What does a binder meet when it settles on this target? It meets a shallow patch where a proline-bearing loop runs into a helix, with small, mostly nonpolar side chains in the middle and charged ones around the rim. The target is UPF0235 protein ENP46_02760, from Chloroflexota, and the binder is a 63-residue minibinder made of helices. Every structure and every binding outcome described here is computed; none has been measured at the bench.

Target sequence: MARFRVRVTPRAGRDALEGVHEGVLRVRVAAPPVAGAANEALVRLLARTLGVPRGAVRIVSGAAGRDKTVEVDDLDEAEVWRRLRLPPPTPPRAVNR

Starting binder sequence: SDEERAQRVSSRYVNRILALLREGRRDEALRAYREFRRFAEETGSPLALEVARWLLRRIEAAR

Backbone model:
Amino acid sequence: MARFRVRVTPRAGRDALEGVHEGVLRVRVAAPPVAGAANEALVRLLARTLGVPRGAVRIVSGAAGRDKTVEVDDLDEAEVWRRLRLPPPTPPRAVNR
Amino acid sequence: SDEERAQRVSSRYVNRILALLREGRRDEALRAYREFRRFAEETGSPLALEVARWLLRRIEAAR
Repeated sequence: MARFRVRVTPRAGRDALEGVHEGVLRVRVAAPPVAGAANEALVRLLARTLGVPRGAVRIVSGAAGRDKTVEVDDLDEAEVWRRLRLPPPTPPRAVNR
Repeated sequence: SDEERAQRVSSRYVNRILALLREGRRDEALRAYREFRRFAEETGSPLALEVARWLLRRIEAAR
């Protein structure tokens, strides 16, 4: 199970991962700025990119805002970042078990 | 306000339609979509019209 922070920008021209900035995954979605639509687009993009079922991706906090926390089942954090082709956002936390 | 109402109605239909699609109830999602499209057209809300176009694409992508 992996858990990480995401910041979502709606009304983009396309769905895209923009990289990690200050420990937060930045994501653009081609969805209108309505919470249910942006959330659906985010979950679909992540599930598709990670190669996991949609049900394995959940927004666990921040559903109404741009700043969200996401959980992914069946993958650890190292595997998530490898599949996203991005460096892990929080190395000090991995050391501080 | 009228904009706040369009936001609330749009959010309600998005949540309803997406839930129906996840349950495989595509015909019911289409019927709900037509109700919402009518609302969007009658109010002329740019947000609601944008949401209606997005919902149709989501329904068409579901089988």

Now we can put names to the patch. On the target, A30, A31, P32, P33 and V34 form the loop, and A35, G36, A37, E40, A41 and R44 follow on the helix. R11 and R54 add positive charge nearby, while E40 is the negative one. The binder lays two helices here. From helix 1, Q7, V14, L18 and R22 face the target; from helix 3, L47, E50, V51, W54 and R58 do. The starting design is our first baseline, and each later design is compared with the best one so far.

## Trial 1: positions 14, 50 and 58

If you can, please tell me: with V to A at position 14, E to D at position 50 and R to F at position 58, does the binder become less sticky toward the target?

Prediction: Yes, much less sticky, so the baseline stays as it is. In the baseline, E50 forms a salt bridge with the target's R11 and packs against R11 and P32; D50 keeps only a faint contact with P32. A14 loses most of V14's packing on G36 and A37. F58 still packs on E40 and R44, but without R58's salt bridge to E40. A likely reason is that aspartate, one carbon shorter, no longer reaches R11, though the three mutations are not separated.

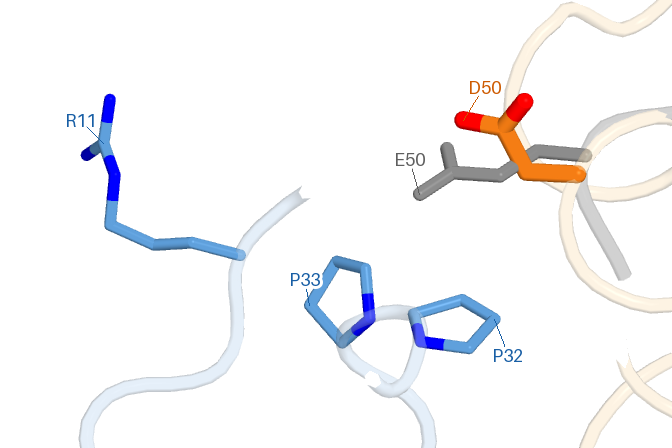
E to D at position 50, with the old side chain in gray, the new one in orange and the target's R11, P32 and P33 in blue. Only one of the repeated predictions is pictured each time, with dashes for its possible hydrogen bonds; the discussion ignores those that don't recur across predictions.

## Trial 2: positions 2, 11 and 58

Relative to the baseline, would D to P at position 2, S to D at position 11 and R to Q at position 58 together be expected to raise or lower binding to the target?

Prediction: Raise it, most likely, and all three mutations are carried forward. S11 merely brushes the target's V34, whereas D11 packs on V34 and hydrogen-bonds to the backbone of G36. At position 58, arginine bridges to E40 but sits close to R44, which is also positive; Q58 gives up the bridge and hydrogen-bonds to R44 instead. Position 2 has no steady contact before or after. The gain may come from the added polar contact at G36, but the trio is only tested as a whole.

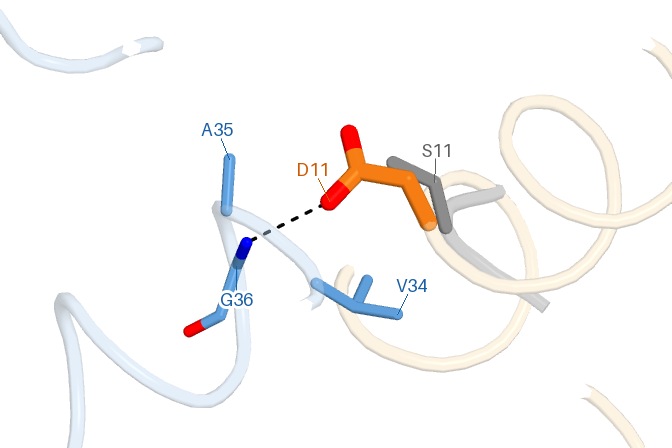
S to D at position 11, beside the target's V34, A35 and G36.

## Trial 3: positions 14, 22 and 50

Is the combination of V to E at position 14, R to N at position 22 and E to A at position 50 deleterious to binding of the target?

Prediction: Yes, strongly deleterious, and the baseline is kept. There, V14 packs on G36 and A37, R22 forms a salt bridge with E40, and E50 forms one with R11. The model cannot place the new design reliably, so its contacts can't be read. What can be said is that the mutations remove both charged partners and put a charge where a nonpolar side chain was, which plausibly costs binding.

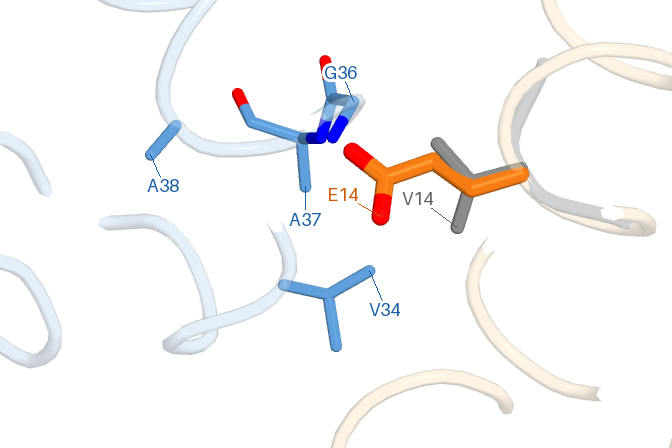
V to E at position 14, with the variant laid onto the earlier design's pose near the target's V34, G36, A37 and A38.

## Trial 4: positions 11 and 18

Could you give me your best estimate of whether D to E at position 11 with L to R at position 18 strengthens, weakens or preserves binding to the target?

Prediction: Weakens, by this estimate, and by a wide margin; neither mutation is kept. E11 still packs on V34 but loses D11's hydrogen bond to the backbone of G36. L18 packs on the target's E40, and R18 forms a salt bridge with it. That sounds like a gain, yet R22, unchanged itself, loses its own salt bridge with E40. Perhaps two arginines now compete for one glutamate, so the new bridge replaces an old one rather than adding to it.

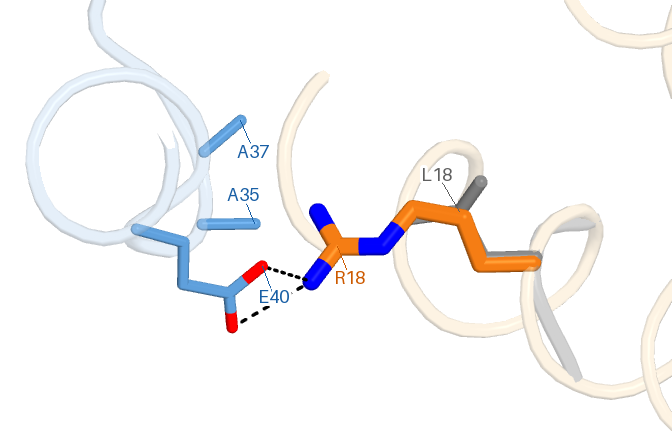
L to R at position 18, with the old binder laid onto the new pose, near the target's A35, A37 and E40.

## Trial 5: positions 11 and 50

With D to F at position 11 and E to V at position 50, does the binder become less sticky toward the target?

Prediction: Yes, far less sticky, and the baseline holds. It has D11 bonded to the backbone of G36 and E50 bridged to R11. No dependable placement comes out for the variant, so we can only reason from what is removed. Both mutations swap an acid for a nonpolar side chain, and valine cannot answer R11's positive charge; that may be part of the loss.

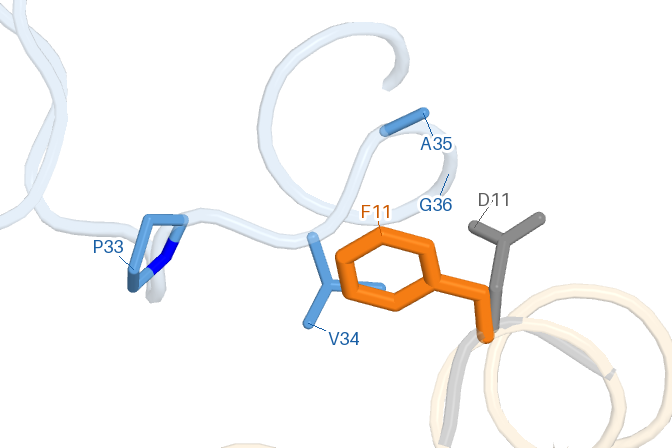
D to F at position 11, with the variant laid onto the earlier design's pose near the target's P33, V34, A35 and G36.

## Trial 6: positions 7, 14 and 18

Would Q to F at position 7, V to N at position 14 and L to H at position 18 be expected to raise or lower binding relative to the baseline?

Prediction: Lower it, most likely, and considerably; the baseline is unchanged. All three positions lie on helix 1. Q7 hydrogen-bonds to the backbone of P33, V14 packs on G36 and A37, and L18 packs on E40. The variant's own position at the interface is uncertain. One inference is that the more polar asparagine and histidine are poorer packers than the valine and leucine they replace, but the share of each mutation is unknown.

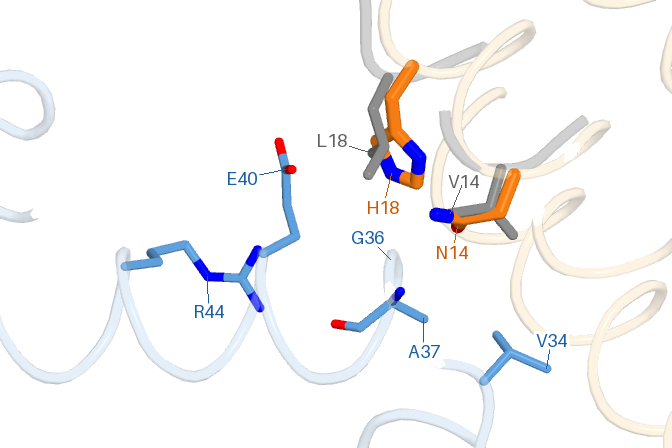
V to N at position 14 and L to H at position 18, near the target's V34, G36, A37, E40 and R44.

## Trial 7: positions 15, 22 and 51

Is it deleterious to combine N to Q at position 15, R to N at position 22 and V to M at position 51?

Prediction: Yes, severely deleterious, so none of the three is adopted. In the baseline N15 only grazes G36, R22 bridges to E40, and V51 packs on P32 and V34. The modelled complex is too unsure to show what replaces these contacts. Asparagine has no charge to offer E40, which may matter here, while methionine at position 51 remains untested on its own.

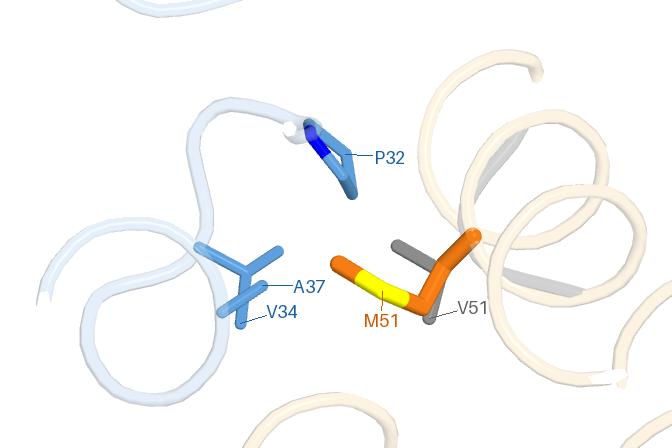
V to M at position 51, with the variant laid onto the earlier design's pose near the target's P32, V34 and A37.

## Trial 8: positions 7 and 8

What is your best estimate: does Q to V at position 7 with R to E at position 8 strengthen, weaken or preserve binding to the target?

Prediction: Strengthens, by this estimate, and both mutations join the baseline. Yet Q7's hydrogen bond to the backbone of P33 disappears, and V7 has just a slight contact with V34. Position 8 has no steady contact with the target either way. The contacts therefore do not explain the gain, and the pair cannot be divided into a helpful and an idle half.

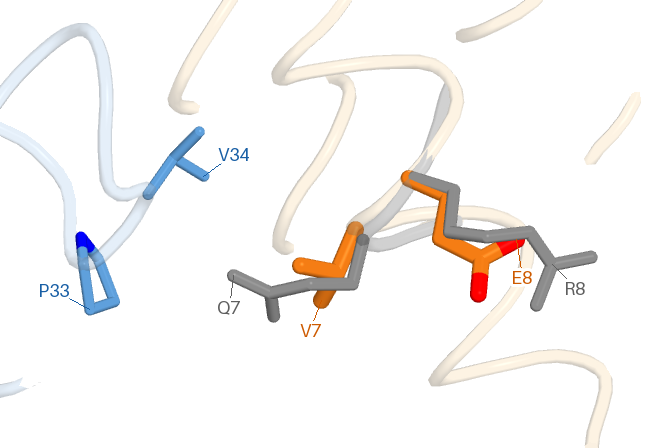
Q to V at position 7 and R to E at position 8, near the target's P33 and V34.

## Trial 9: positions 14, 39 and 49

Does the binder become less sticky toward the target with V to A at position 14, F to Y at position 39 and L to F at position 49?

Prediction: No, it becomes stickier, and all three mutations are carried forward. V14 packs on G36 and A37; A14 makes only light contact with A37. Positions 39 and 49 have no steady target contact before or after. So the visible interface shrinks slightly while predicted binding improves, and the contacts give no reason. V to A at position 14 also appears in the first trial's losing trio, so its effect seems to depend on its company, or to be small beside it.

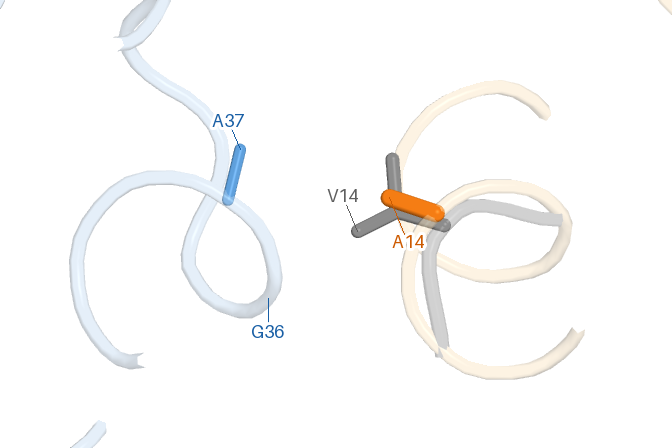
V to A at position 14, near the target's G36 and A37.

## Trial 10: positions 11, 15 and 22

Relative to this baseline, would D to L at position 11, N to L at position 15 and R to Q at position 22 raise or lower binding?

Prediction: Lower it, most likely, by a large amount; the baseline stands. D11 hydrogen-bonds to the backbone of G36, N15 lightly touches G36, and R22 bridges to E40 while packing on R54. The variant has no trustworthy pose to compare. Glutamine is polar but uncharged, so it cannot replace R22's salt bridge, a plausible contributor to the loss.

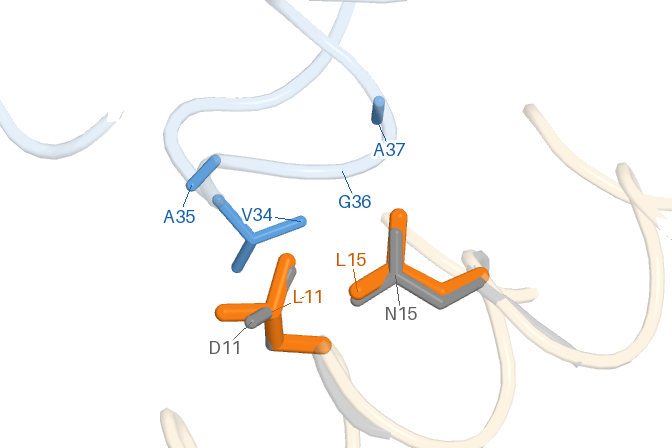
D to L at position 11 and N to L at position 15, with the variant laid onto the earlier design's pose near the target's V34, A35, G36 and A37.

## Trial 11: positions 10, 50 and 51

Is the set S to F at position 10, E to Q at position 50 and V to L at position 51 deleterious to binding of the target?

Prediction: Yes, markedly deleterious, and the baseline remains. S10 sits at the edge of V34, E50 bridges to R11 and packs on P32, and V51 packs on P32 and V34. Where the altered side chains end up is not resolved. Glutamine is nearly the size of glutamate but carries no charge, so losing the attraction to R11 may be part of the cost.

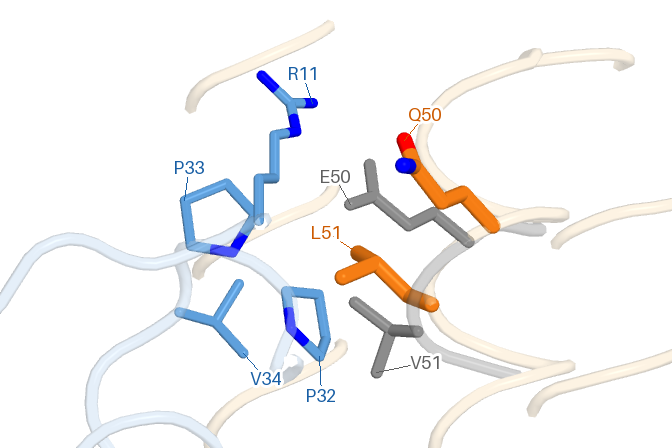
E to Q at position 50 and V to L at position 51, with the variant laid onto the earlier design's pose near the target's R11, P32, P33 and V34.

## Trial 12: positions 23 and 27

Would you estimate that E to A at position 23 with D to R at position 27 strengthens, weakens or preserves binding to the target?

Prediction: Preserves it, by this estimate; the baseline is not replaced, and neither mutation is carried forward. Neither position has a steady target contact, before or after. Even a switch from negative to positive at position 27 leaves the prediction about level, probably because both side chains sit away from the target.

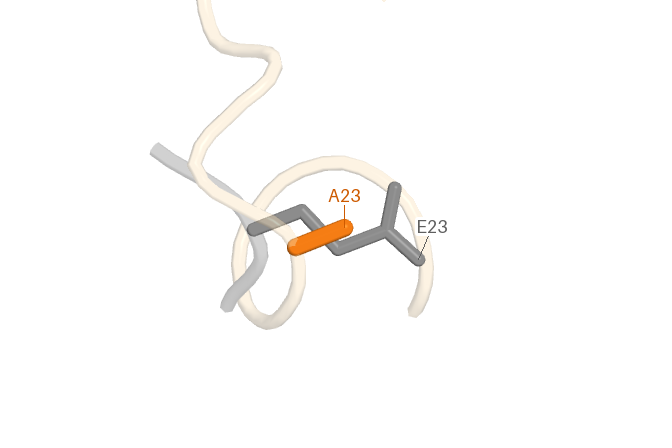
E to A at position 23, where no target residue is close enough to be drawn.

## Trial 13: positions 22, 47 and 50

With R to Y at position 22, L to F at position 47 and E to P at position 50, does the binder become less sticky toward the target?

Prediction: Yes, drastically less sticky, and the baseline is retained. It has R22 bridged to E40, L47 packed on P33 and V34, and E50 bridged to R11. The new arrangement cannot be modelled with confidence. Proline generally fits poorly within a helix, and position 50 lies in helix 3, so the binder's own shape may suffer; the other two mutations could contribute as well.

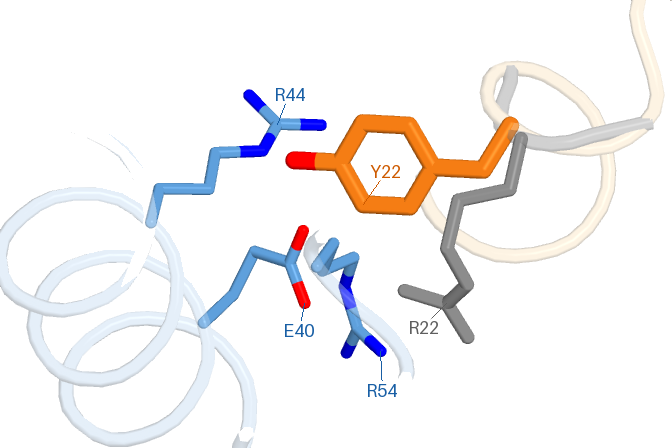
R to Y at position 22, with the variant laid onto the earlier design's pose near the target's E40, R44 and R54.

## Trial 14: positions 50 and 54

Would E to F at position 50 and W to V at position 54 be expected to raise or lower binding against the baseline?

Prediction: Lower it, most likely, and heavily; both mutations are dropped. E50 supplies the salt bridge to R11, and W54 spreads over A31, P32 and A37. The variant's contacts are too uncertain to describe. Valine is much smaller than tryptophan and probably covers less of that nonpolar surface, though the change at position 50 clouds the comparison.

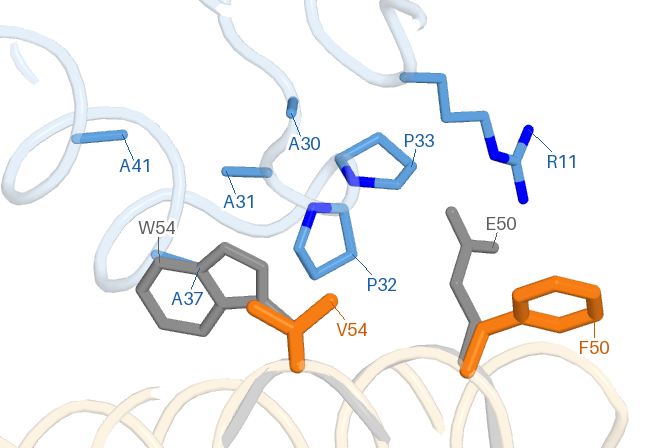
E to F at position 50 and W to V at position 54, with the variant laid onto the earlier design's pose near the target's R11, A30, A31, P32, P33, A37 and A41.

## Trial 15: positions 11, 15 and 22

Is it deleterious to make D to N at position 11, N to F at position 15 and R to K at position 22?

Prediction: Yes, highly deleterious, and the baseline is left alone. Two of these swaps look mild: asparagine stays polar, and lysine stays positive. The baseline contacts at stake are D11 with the backbone of G36, N15's light touch on G36, and R22 with E40 and R54. No firm pose shows which are lost. Phenylalanine is far bulkier than asparagine and may crowd the surface near G36, but that is only one candidate.

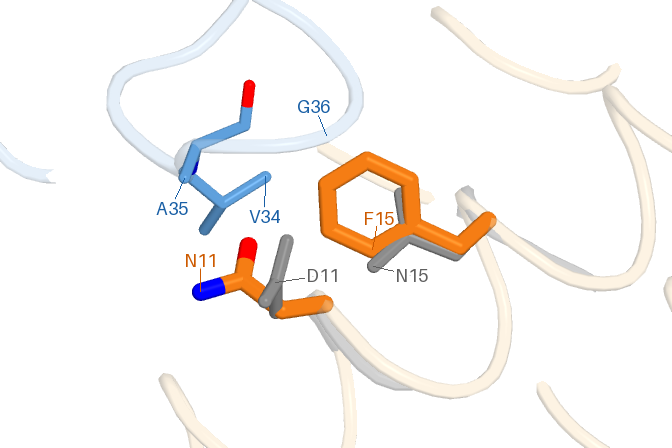
D to N at position 11 and N to F at position 15, with the variant laid onto the earlier design's pose near the target's V34, A35 and G36.

## Trial 16: positions 15, 18 and 50

What is your best estimate for N to V at position 15, L to E at position 18 and E to S at position 50: is binding strengthened, weakened or preserved?

Prediction: Weakens, by this estimate, and greatly, so the baseline is not changed. The binder is modelled in a different pose. V15 now packs on the target's S61, E18 lightly touches the target's R58 and I59, and S50 hydrogen-bonds to the backbone of G36. Gone are L18's packing on E40 and E50's bridge to R11. Placing a glutamate where L18 had faced the target's E40 sets like charges together, which may help push the binder out of its earlier position.

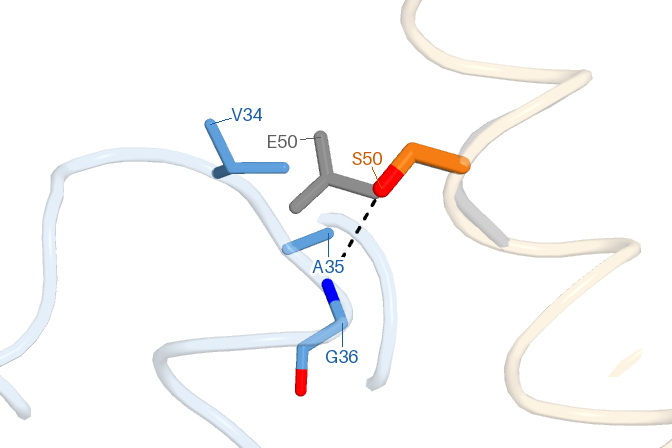
E to S at position 50, with the old binder laid onto the new pose, near the target's V34, A35 and G36.

## What this target wants

The best design overall is the one reached in trial 9, predicted to bind far better than the start. It carries P2, V7, E8, D11, A14, Y39, F49 and Q58.

Final binder sequence: SPEERAVEVSDRYANRILALLREGRRDEALRAYREFRRYAEETGSPLAFEVARWLLRQIEAAR

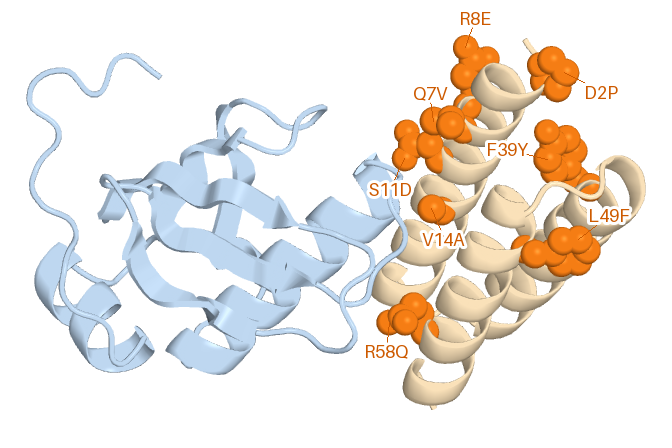
The whole final complex, with the target in pale blue, the binder in pale orange and the side chains that differ from the start as orange spheres.

So what do the predictions favor? At the rim, they favor matched charge: a glutamate at position 50 for the target's R11, and an arginine at position 22 for E40. Every replacement tried at either position falls in a design that does far worse, including aspartate for the glutamate and lysine for the arginine. Each had company, so the pattern is suggestive, not proof.

Over the loop and the small helix residues, they favor nonpolar side chains: L47 on P33 and V34, V51 on P32 and V34, W54 on A31, P32 and A37. L18, beside E40, belongs with them; arginine, histidine and glutamate there all appear in losing sets. At position 11, aspartate, with its hydrogen bond to the backbone of G36, arrives in a winning set, and glutamate, phenylalanine, leucine and asparagine all appear in losing ones. Q58, bonded to R44, is a reasonable partner on the edge.

What is best avoided? Stripping the charges from positions 22 and 50, adding charge at position 18, and enlarging N15, whose larger replacements all sit in losing sets. Position 14 tolerates alanine in the best design, so heavy packing there seems unnecessary. Finally, some predicted gains come with no better contacts to show for them, as at positions 7 and 8, and those are worth testing one mutation at a time.